Side-chain changes in a nanobody against an HNH endonuclease

The target is an HNH endonuclease from Bacteroidales: MAKFTGTKDEFIDLFGATLLTNAVKYYTRSIRKAGQCSHCGRQTELQAAHIKDTPGRIDIARDILERHYSTGGDTVEVDMQEFLERFYEAHLPLESHFIPLCDSCHKSYDIGAVRYRRPAGSNPFGRFGMPQKNRD

The starting nanobody, numbered sequentially rather than by an antibody scheme: QVQLVESGGGLVQAGGSLRLSCAASGSFFVPLETGWYRQAPGKQREVVATSILAVNIYYADSVKGRFTISRDNDKNTVDLQMNNLKPEDTADYYCRAELLDLDDGVHDYWGQGTQVTVSS

In silico complex, binder last:
């Protein structure tokens, strides 16, 4: 059973750039399929660009630690499976957090050179973020 | 290196029950998706049940209502409870997991299998 005990800062230092980044890549894998870029329309392999002005993965992780694992001090005791379930739920719906963009549009978006414009009524994320297996 | 180890297979009479368990050994990791697959003699491997973070659970039609996938937090295993077993459930049963490793990201692993035989 994977458990962590330490401070919130120690949790983020240990997992933030590794485990949490890889978890978000896993959650967003359906977005990162080949498809139509939400900005330029090019049919290519896409990236899950984080929407500016929404909480990022580190902010979300800190919020979860504070709300559900804080004992009133700086120390937390975390069941990692339970944490990742909460972390996943906090990223839903995926379209509230990510934009499917091609590589060049993603880079331009991150530096503020372009603005995201979502077509009306579209759902760029499709189904829940796992590869489709036998449905039903 | 991570290894998945199945246990709990064996011979059981039709109508009986078995509980399969899948344990992972090795480095620190967190399961993102786990599942059970089976392969009967002369047939292709087929999905039996899958679980994504215990939030999204799928069952093959042939086992719905009879089989239950679950996590045993005390044993740190992913289990398949098989009830009302039928001769057509006879197969090698394989555990599969997509595991999140701290340093190495998400990887796909298979166990070696455990035999289930259901006699009439």
């Amino acid at each position: 059973m994977a458990k962590f005990t330490g401070t919130k800062d120690e949790f983020i230092d240990l997992f933030g750039a590794t485990l949490l980044t890889n978890a978000v890549k896993y959650y967003t894998r359906s977005i990162r399929k080949a498809g139509q870029c939400s900005h330029c329309g090019r049919q290519t392999e896409l990236q899950a660009a984080h929407i500016k002005d929404t909480p990022g993965r580190i902010d979300i992780a800190r919020d979860i630690l504070e709300r559900h694992y804080s004992t009133g001090g700086d120390t937390v005791e975390v069941d990692m499976q339970e944490f990742l379930e909460r972390f996943y739920e906090a990223h839903l719906p995926l379209e509230s957090h990510f934009i499917p963009l091609c590589d060049s549009c993603h880079k331009s978006y991150d530096i503020g050179a372009v603005r995201y414009r979502r077509p009306a009524g579209s759902n760029p994320f499709g189904r829940f973020g796992m590869p489709q297996k036998n449905r039903d | 290196q991570v290894q998945l180890v199945e246990s709990g297979g064996g011979l059981v009479q039709a109508g009986g029950s078995l509980r399969l368990s899948c344990a992972a050994s090795g480095s620190f990791f967190v399961p993102l998706e786990t599942g059970w697959y089976r392969q009967a003699p002369g047939k292709q491997r087929e999905v039996v049940a899958t679980s994504i973070l215990a939030v999204n659970i799928y069952y093959a039609d042939s086992v719905k209502g009879r089989f239950t996938i679950s996590r045993d937090n005390d044993k740190n295993t992913v289990d398949l409870q098989m009830n009302n077993l039928k001769p057509e459930d006879t197969a090698d049963y394989y555990c599969r997991a997509e595991l999140l490793d701290l340093d190495d990201g998400v990887h796909d692993y298979w166990g070696q299998g455990t035999q289930v035989t259901v006699s009439s």

Every structure and outcome here is a computed prediction, not a laboratory measurement.

Variant 1. Phe28Leu/Glu33Leu scores about level with the starting design, which remains the reference. In CDR1, Phe28 rests against target Ala2, and Glu33 hydrogen-bonds to target Tyr26. Leu28 finds no lasting partner, while Leu33 only grazes the target's Tyr26 and Arg29. Neither original contact appears essential, although the two changes could offset each other.

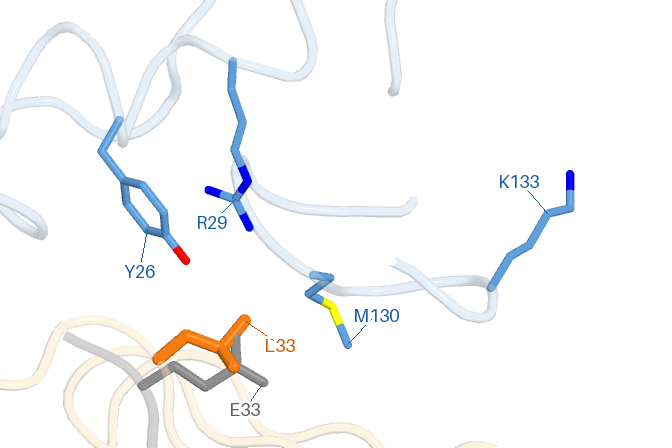
Glu33Leu is shown with the old side chain in gray, the new one in orange, and target Tyr26, Arg29, Met130 and Lys133 in blue. Dashes in these pictures mark polar contacts in a single prediction; the text goes by what most predictions agree on, which may be fewer bonds.

Variant 2. Leu32Glu/Ala54Tyr is expected to be a weaker binder than the reference. Leu32 in CDR1 originally lies against target Tyr26, and Ala54 in CDR2 brushes target Glu85. The variant cannot be placed reliably on the target. A charge beside the aromatic ring or excess bulk at position 54 could be responsible.

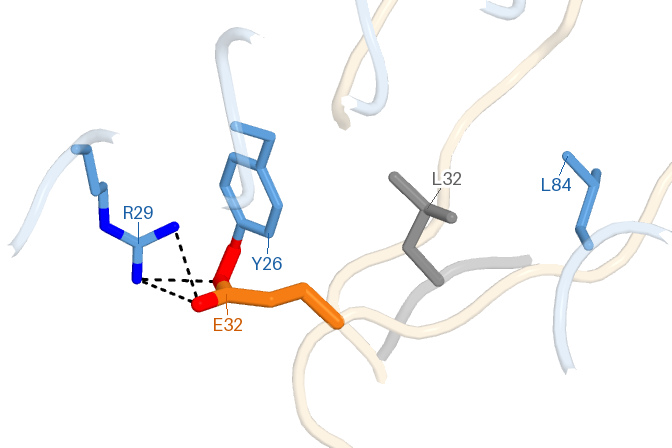
Leu32Glu appears with target Tyr26, Arg29 and Leu84.

Variant 3. For Gly105Tyr, the predicted effect is negative. This CDR3 glycine makes only slight contact with target Asn22, and with tyrosine the binding geometry becomes uncertain. The loop may need glycine's small size or backbone freedom.

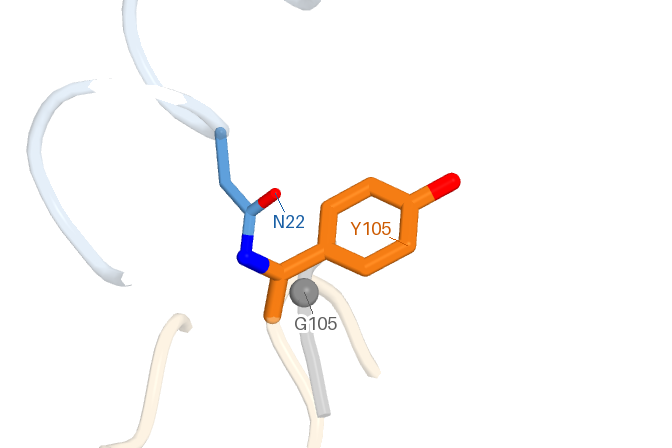
Gly105Tyr is drawn with target Asn22.

Variant 4. Ile52Phe scores above the reference and takes its place. Ile52 in CDR2 has no consistent target contact, whereas phenylalanine nestles against the target's Tyr26, Tyr27 and Tyr88. Neighboring binder Leu53 gives up its own contact with that last tyrosine. The longer, flat side chain probably reaches an aromatic cluster that isoleucine cannot.

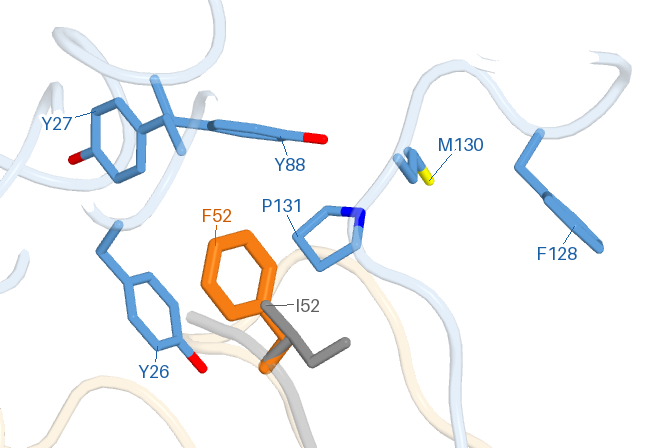
Ile52Phe is shown with target residues including Tyr26, Tyr27 and Tyr88.

Variant 5. Val30Ile/Leu100Arg scores far below the new reference. Val30 in CDR1 sits against target Met80, Gln81 and Leu84, and Leu100 in CDR3 against target Leu19. No dependable arrangement emerges for the variant. Arginine would bring charge to a hydrophobic contact and isoleucine might crowd its neighbors, but their effects cannot be separated.

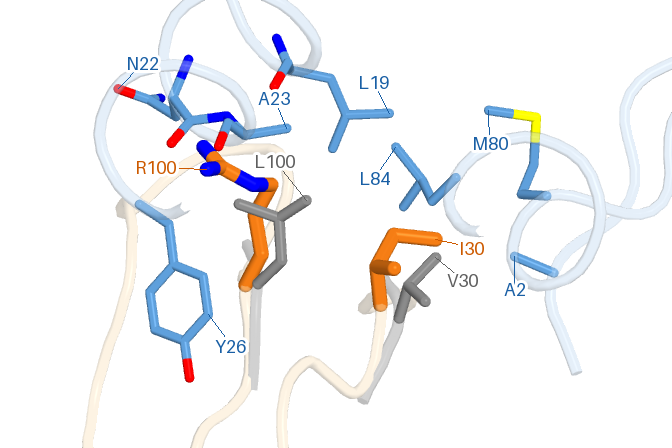
Val30Ile/Leu100Arg is laid onto the reference pose, with target residues including Leu19, Met80 and Leu84.

Variant 6. Pro31Gly/Leu100Phe has a strongly negative predicted effect. In the reference, Pro31 of CDR1 meets target Gln81 and Leu100 meets target Leu19; the variant's placement is too uncertain to assign contacts. Exchanging rigid proline for glycine may loosen CDR1, while a ring may fit poorly in leucine's space.

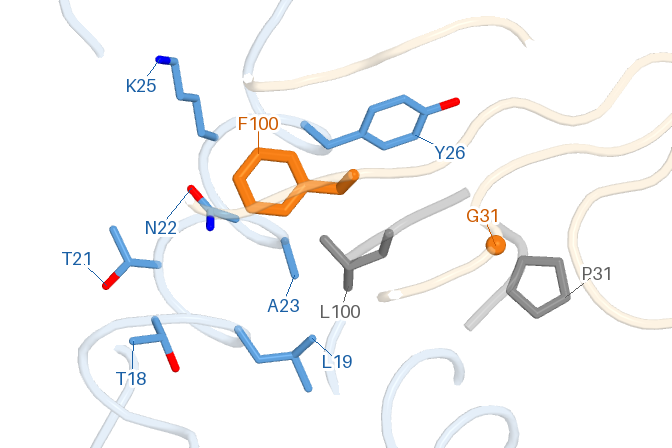
Pro31Gly/Leu100Phe is superimposed on the reference pose, with target residues including Thr18, Leu19, Asn22 and Tyr26.

Variant 7. With Leu53Gln/Arg96Thr, the nanobody is expected to be a much weaker binder. Leu53 in CDR2 lies along target Leu84 and Glu85, whereas Arg96 in CDR3 has no steady partner on the target. The variant yields no convincing complex. Polar glutamine may spoil a nonpolar contact, or losing arginine may unsettle the base of CDR3.

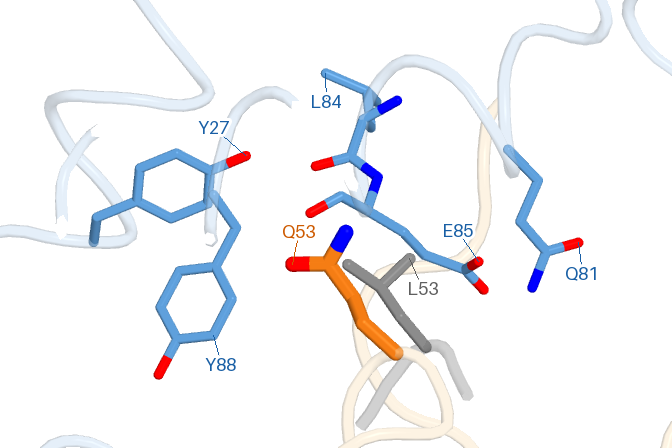
Leu53Gln appears with target Tyr27, Gln81, Leu84, Glu85 and Tyr88.

Variant 8. Leu100Ser/Asp101Asn scores far below the reference. Both original CDR3 residues touch target Leu19, Asp101 only lightly, and the variant has no well-defined position on the target. Small, polar serine plausibly fails to replace leucine's hydrophobic surface, although asparagine may contribute to the loss.

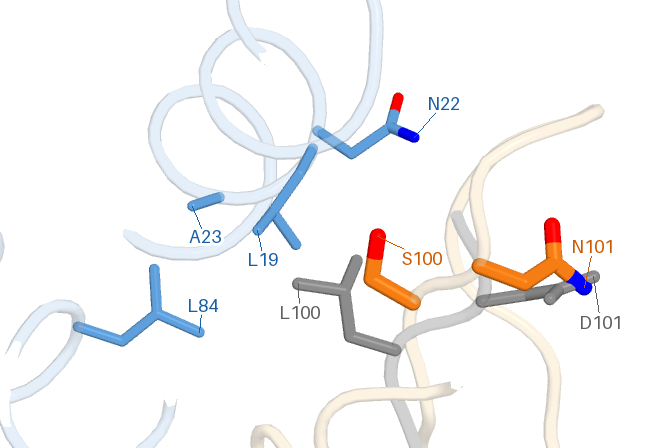
Leu100Ser/Asp101Asn is drawn with target Leu19, Asn22, Ala23 and Leu84.

Variant 9. The predicted effect of Phe52Gly/Asp103Val is negative. Gly52 loses the target's tyrosine cluster, while Val103 in CDR3 keeps aspartate's faint contact with target Asn22 but not Thr18. The nanobody shifts, bringing its Leu53 and Ala54 against target Tyr88 and its Leu100 against target Leu84, and breaking the hydrogen bond from Glu33 to target Tyr26. Given variant 4, the missing ring is the likelier cause.

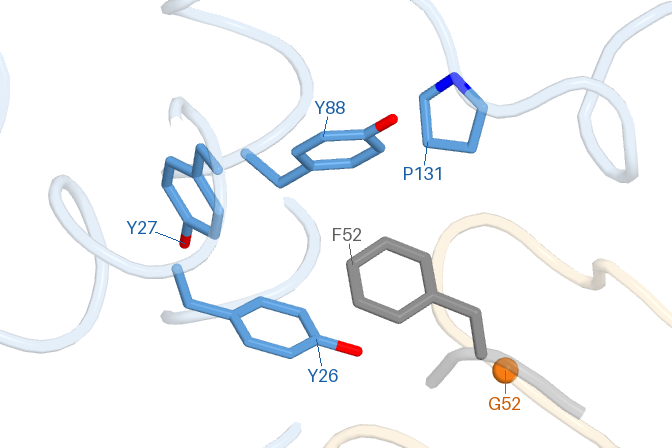
Phe52Gly is shown with target Tyr26, Tyr27, Tyr88 and Pro131.

Variant 10. Leu100Tyr is expected to make a much weaker binder. Tyrosine retains the contact with target Leu19 and adds both packing and a hydrogen bond to target Thr18. Elsewhere, binder Leu53 trades target Glu85 for Tyr27, and binder Val30 and Val106 lose target Gln81 and Tyr26, respectively. The larger side chain seems to gain local contacts at the expense of the overall fit.

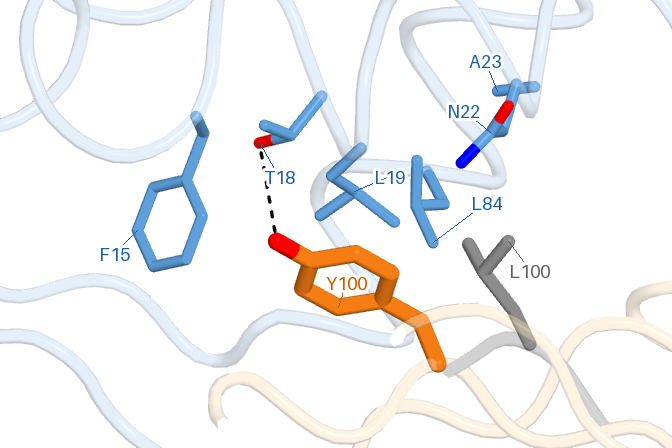
Leu100Tyr appears with target residues including Phe15, Thr18, Leu19 and Asn22.

Variant 11. Val55Ile/Asp101Gly has a positive predicted effect, and both changes pass into the reference. In CDR2, Ile55 keeps valine's contacts with target Glu85 and Tyr88 and extends to Glu89. Gly101, like aspartate, only skims target Leu19, while binder Phe29 gains contact with target Met1. Isoleucine's extra carbon may improve packing, but a more flexible, less charged CDR3 could also help.

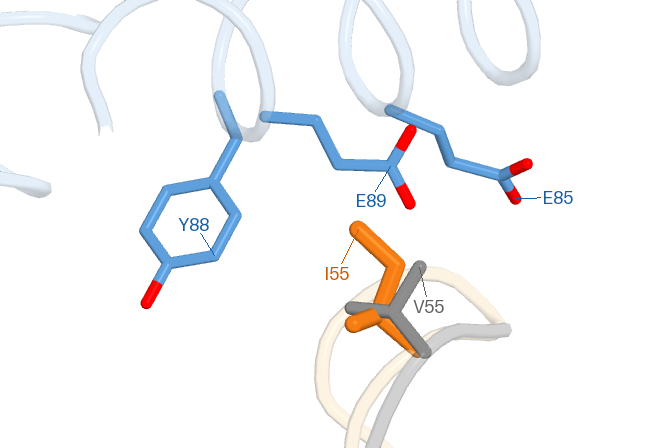
Val55Ile is drawn with target Glu85, Tyr88 and Glu89.

Variant 12. Thr34Val/Asp103Phe scores above the reference and replaces it. Position 34 in CDR1 makes no stable target contact with either residue. Position 103 exchanges a backbone hydrogen bond with target Asn22 for packing against target Thr18. Binder Phe29 leaves target Met1, takes over target Ala2 and Phe15 from binder Phe28, and also reaches target Leu19. The gain may come from the new ring, the rearranged CDR1, or both.

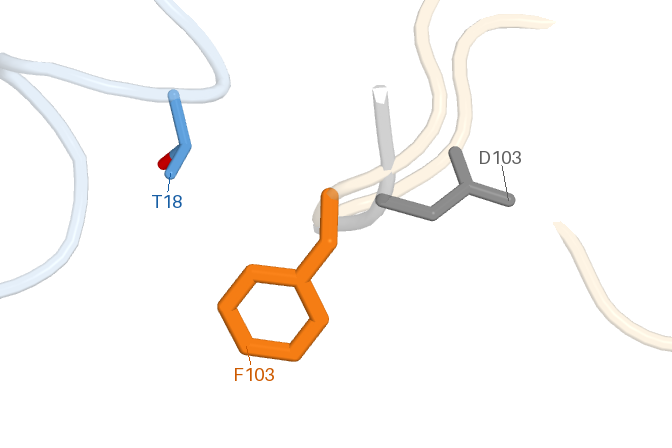
Asp103Phe is shown with target Thr18.

Variant 13. For Leu32Thr, the predicted effect is strongly negative. Threonine still touches target Tyr26, but the nanobody settles differently. Its Val30, Leu53 and Leu100 gain target Met80, Tyr88 and Asn22, respectively, while its Phe29 loses target Ala2, Phe15 and Leu19. Consistent with variant 2, leucine's shape and nonpolar character may help seat the whole loop.

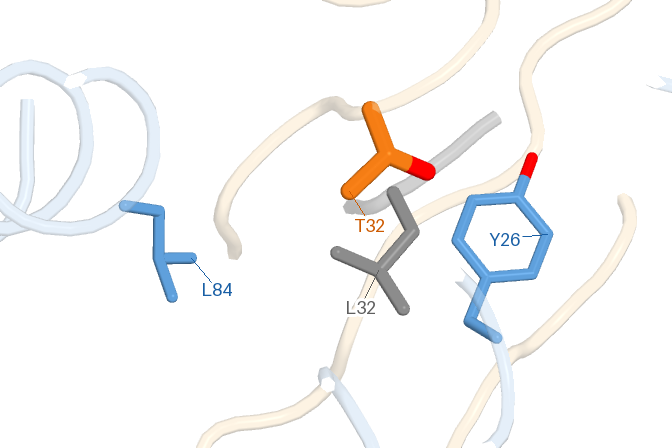
Leu32Thr appears with target Tyr26 and Leu84.

Variant 14. Arg96Pro/Phe103Ile scores below the reference. Proline removes a positive charge near target Arg135 and makes no lasting contact. Ile103 merely brushes target Thr18 and Asn22, where phenylalanine rests against Thr18. Binder Phe29 again loses its partners, despite new contacts from binder Phe28, Pro31 and Arg71. Any relief of charge repulsion seems outweighed by the lost ring or by proline's constraint on the backbone.

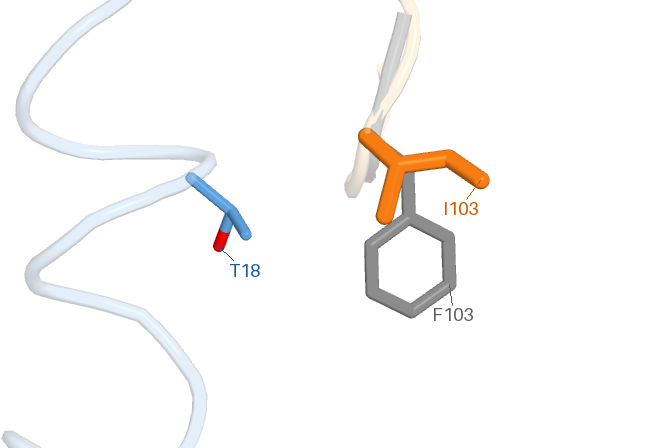
Phe103Ile is drawn with target Thr18.

Variant 15. Ala54Asn/Gly105Leu is expected to be a weaker binder. Asn54 keeps alanine's backbone hydrogen bond to target Glu85 and also bonds to it through the side chain. Leu105 lies against target Asn22 and Lys25, where glycine only grazes Asn22. Binder Asn76 and Leu100 also gain contacts, with target Met1 and Asn22, respectively. These additions do not explain the decline, though variant 3 suggests a preference for glycine at 105.

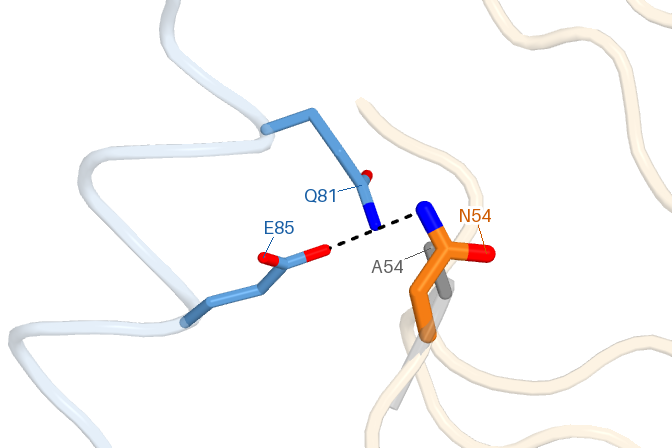
Ala54Asn is shown with target Gln81 and Glu85.

The best design overall is variant 12, which carries Thr34Val/Ile52Phe/Val55Ile/Asp101Gly/Asp103Phe. It scores far above the starting nanobody, and its interface is predicted with moderate confidence.

Its sequence is: QVQLVESGGGLVQAGGSLRLSCAASGSFFVPLEVGWYRQAPGKQREVVATSFLAINIYYADSVKGRFTISRDNDKNTVDLQMNNLKPEDTADYYCRAELLGLFDGVHDYWGQGTQVTVSS

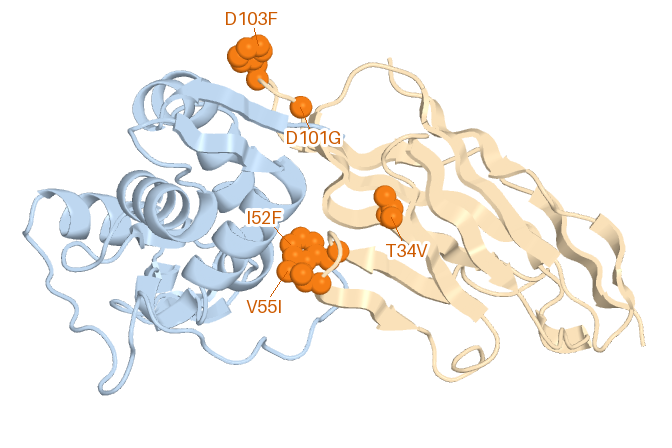
The final complex shows the target in pale blue and the nanobody in pale orange, with side chains that differ from the start as orange spheres.

Against this target, the predictions favor closely fitted hydrophobic side chains on a mostly helical surface. The clearest gain is phenylalanine at binder position 52, facing target Tyr26, Tyr27 and Tyr88. Leucine is favored at binder position 32, against target Tyr26, and at 100, against target Leu19, while glycine suits 105.

Paired changes give less direct support to binder Leu53 beside target Leu84 and Glu85, Ile55 beside target Glu85 and Tyr88, and Phe103 beside target Thr18. In the modelled complex, binder Phe29 also covers target Ala2, Phe15, Leu19 and Met80, and binder Val30 meets target Leu84. Binder Glu33 and Glu98 hydrogen-bond to target Tyr26, although Glu33 appears replaceable.

The predictions disfavor polar replacements at binder position 32, aromatic, charged or small polar ones at 100, added bulk at 105, and loss of the ring at 52. Extra contacts alone are a poor guide, since a new hydrogen bond can accompany a design that is expected to bind more weakly.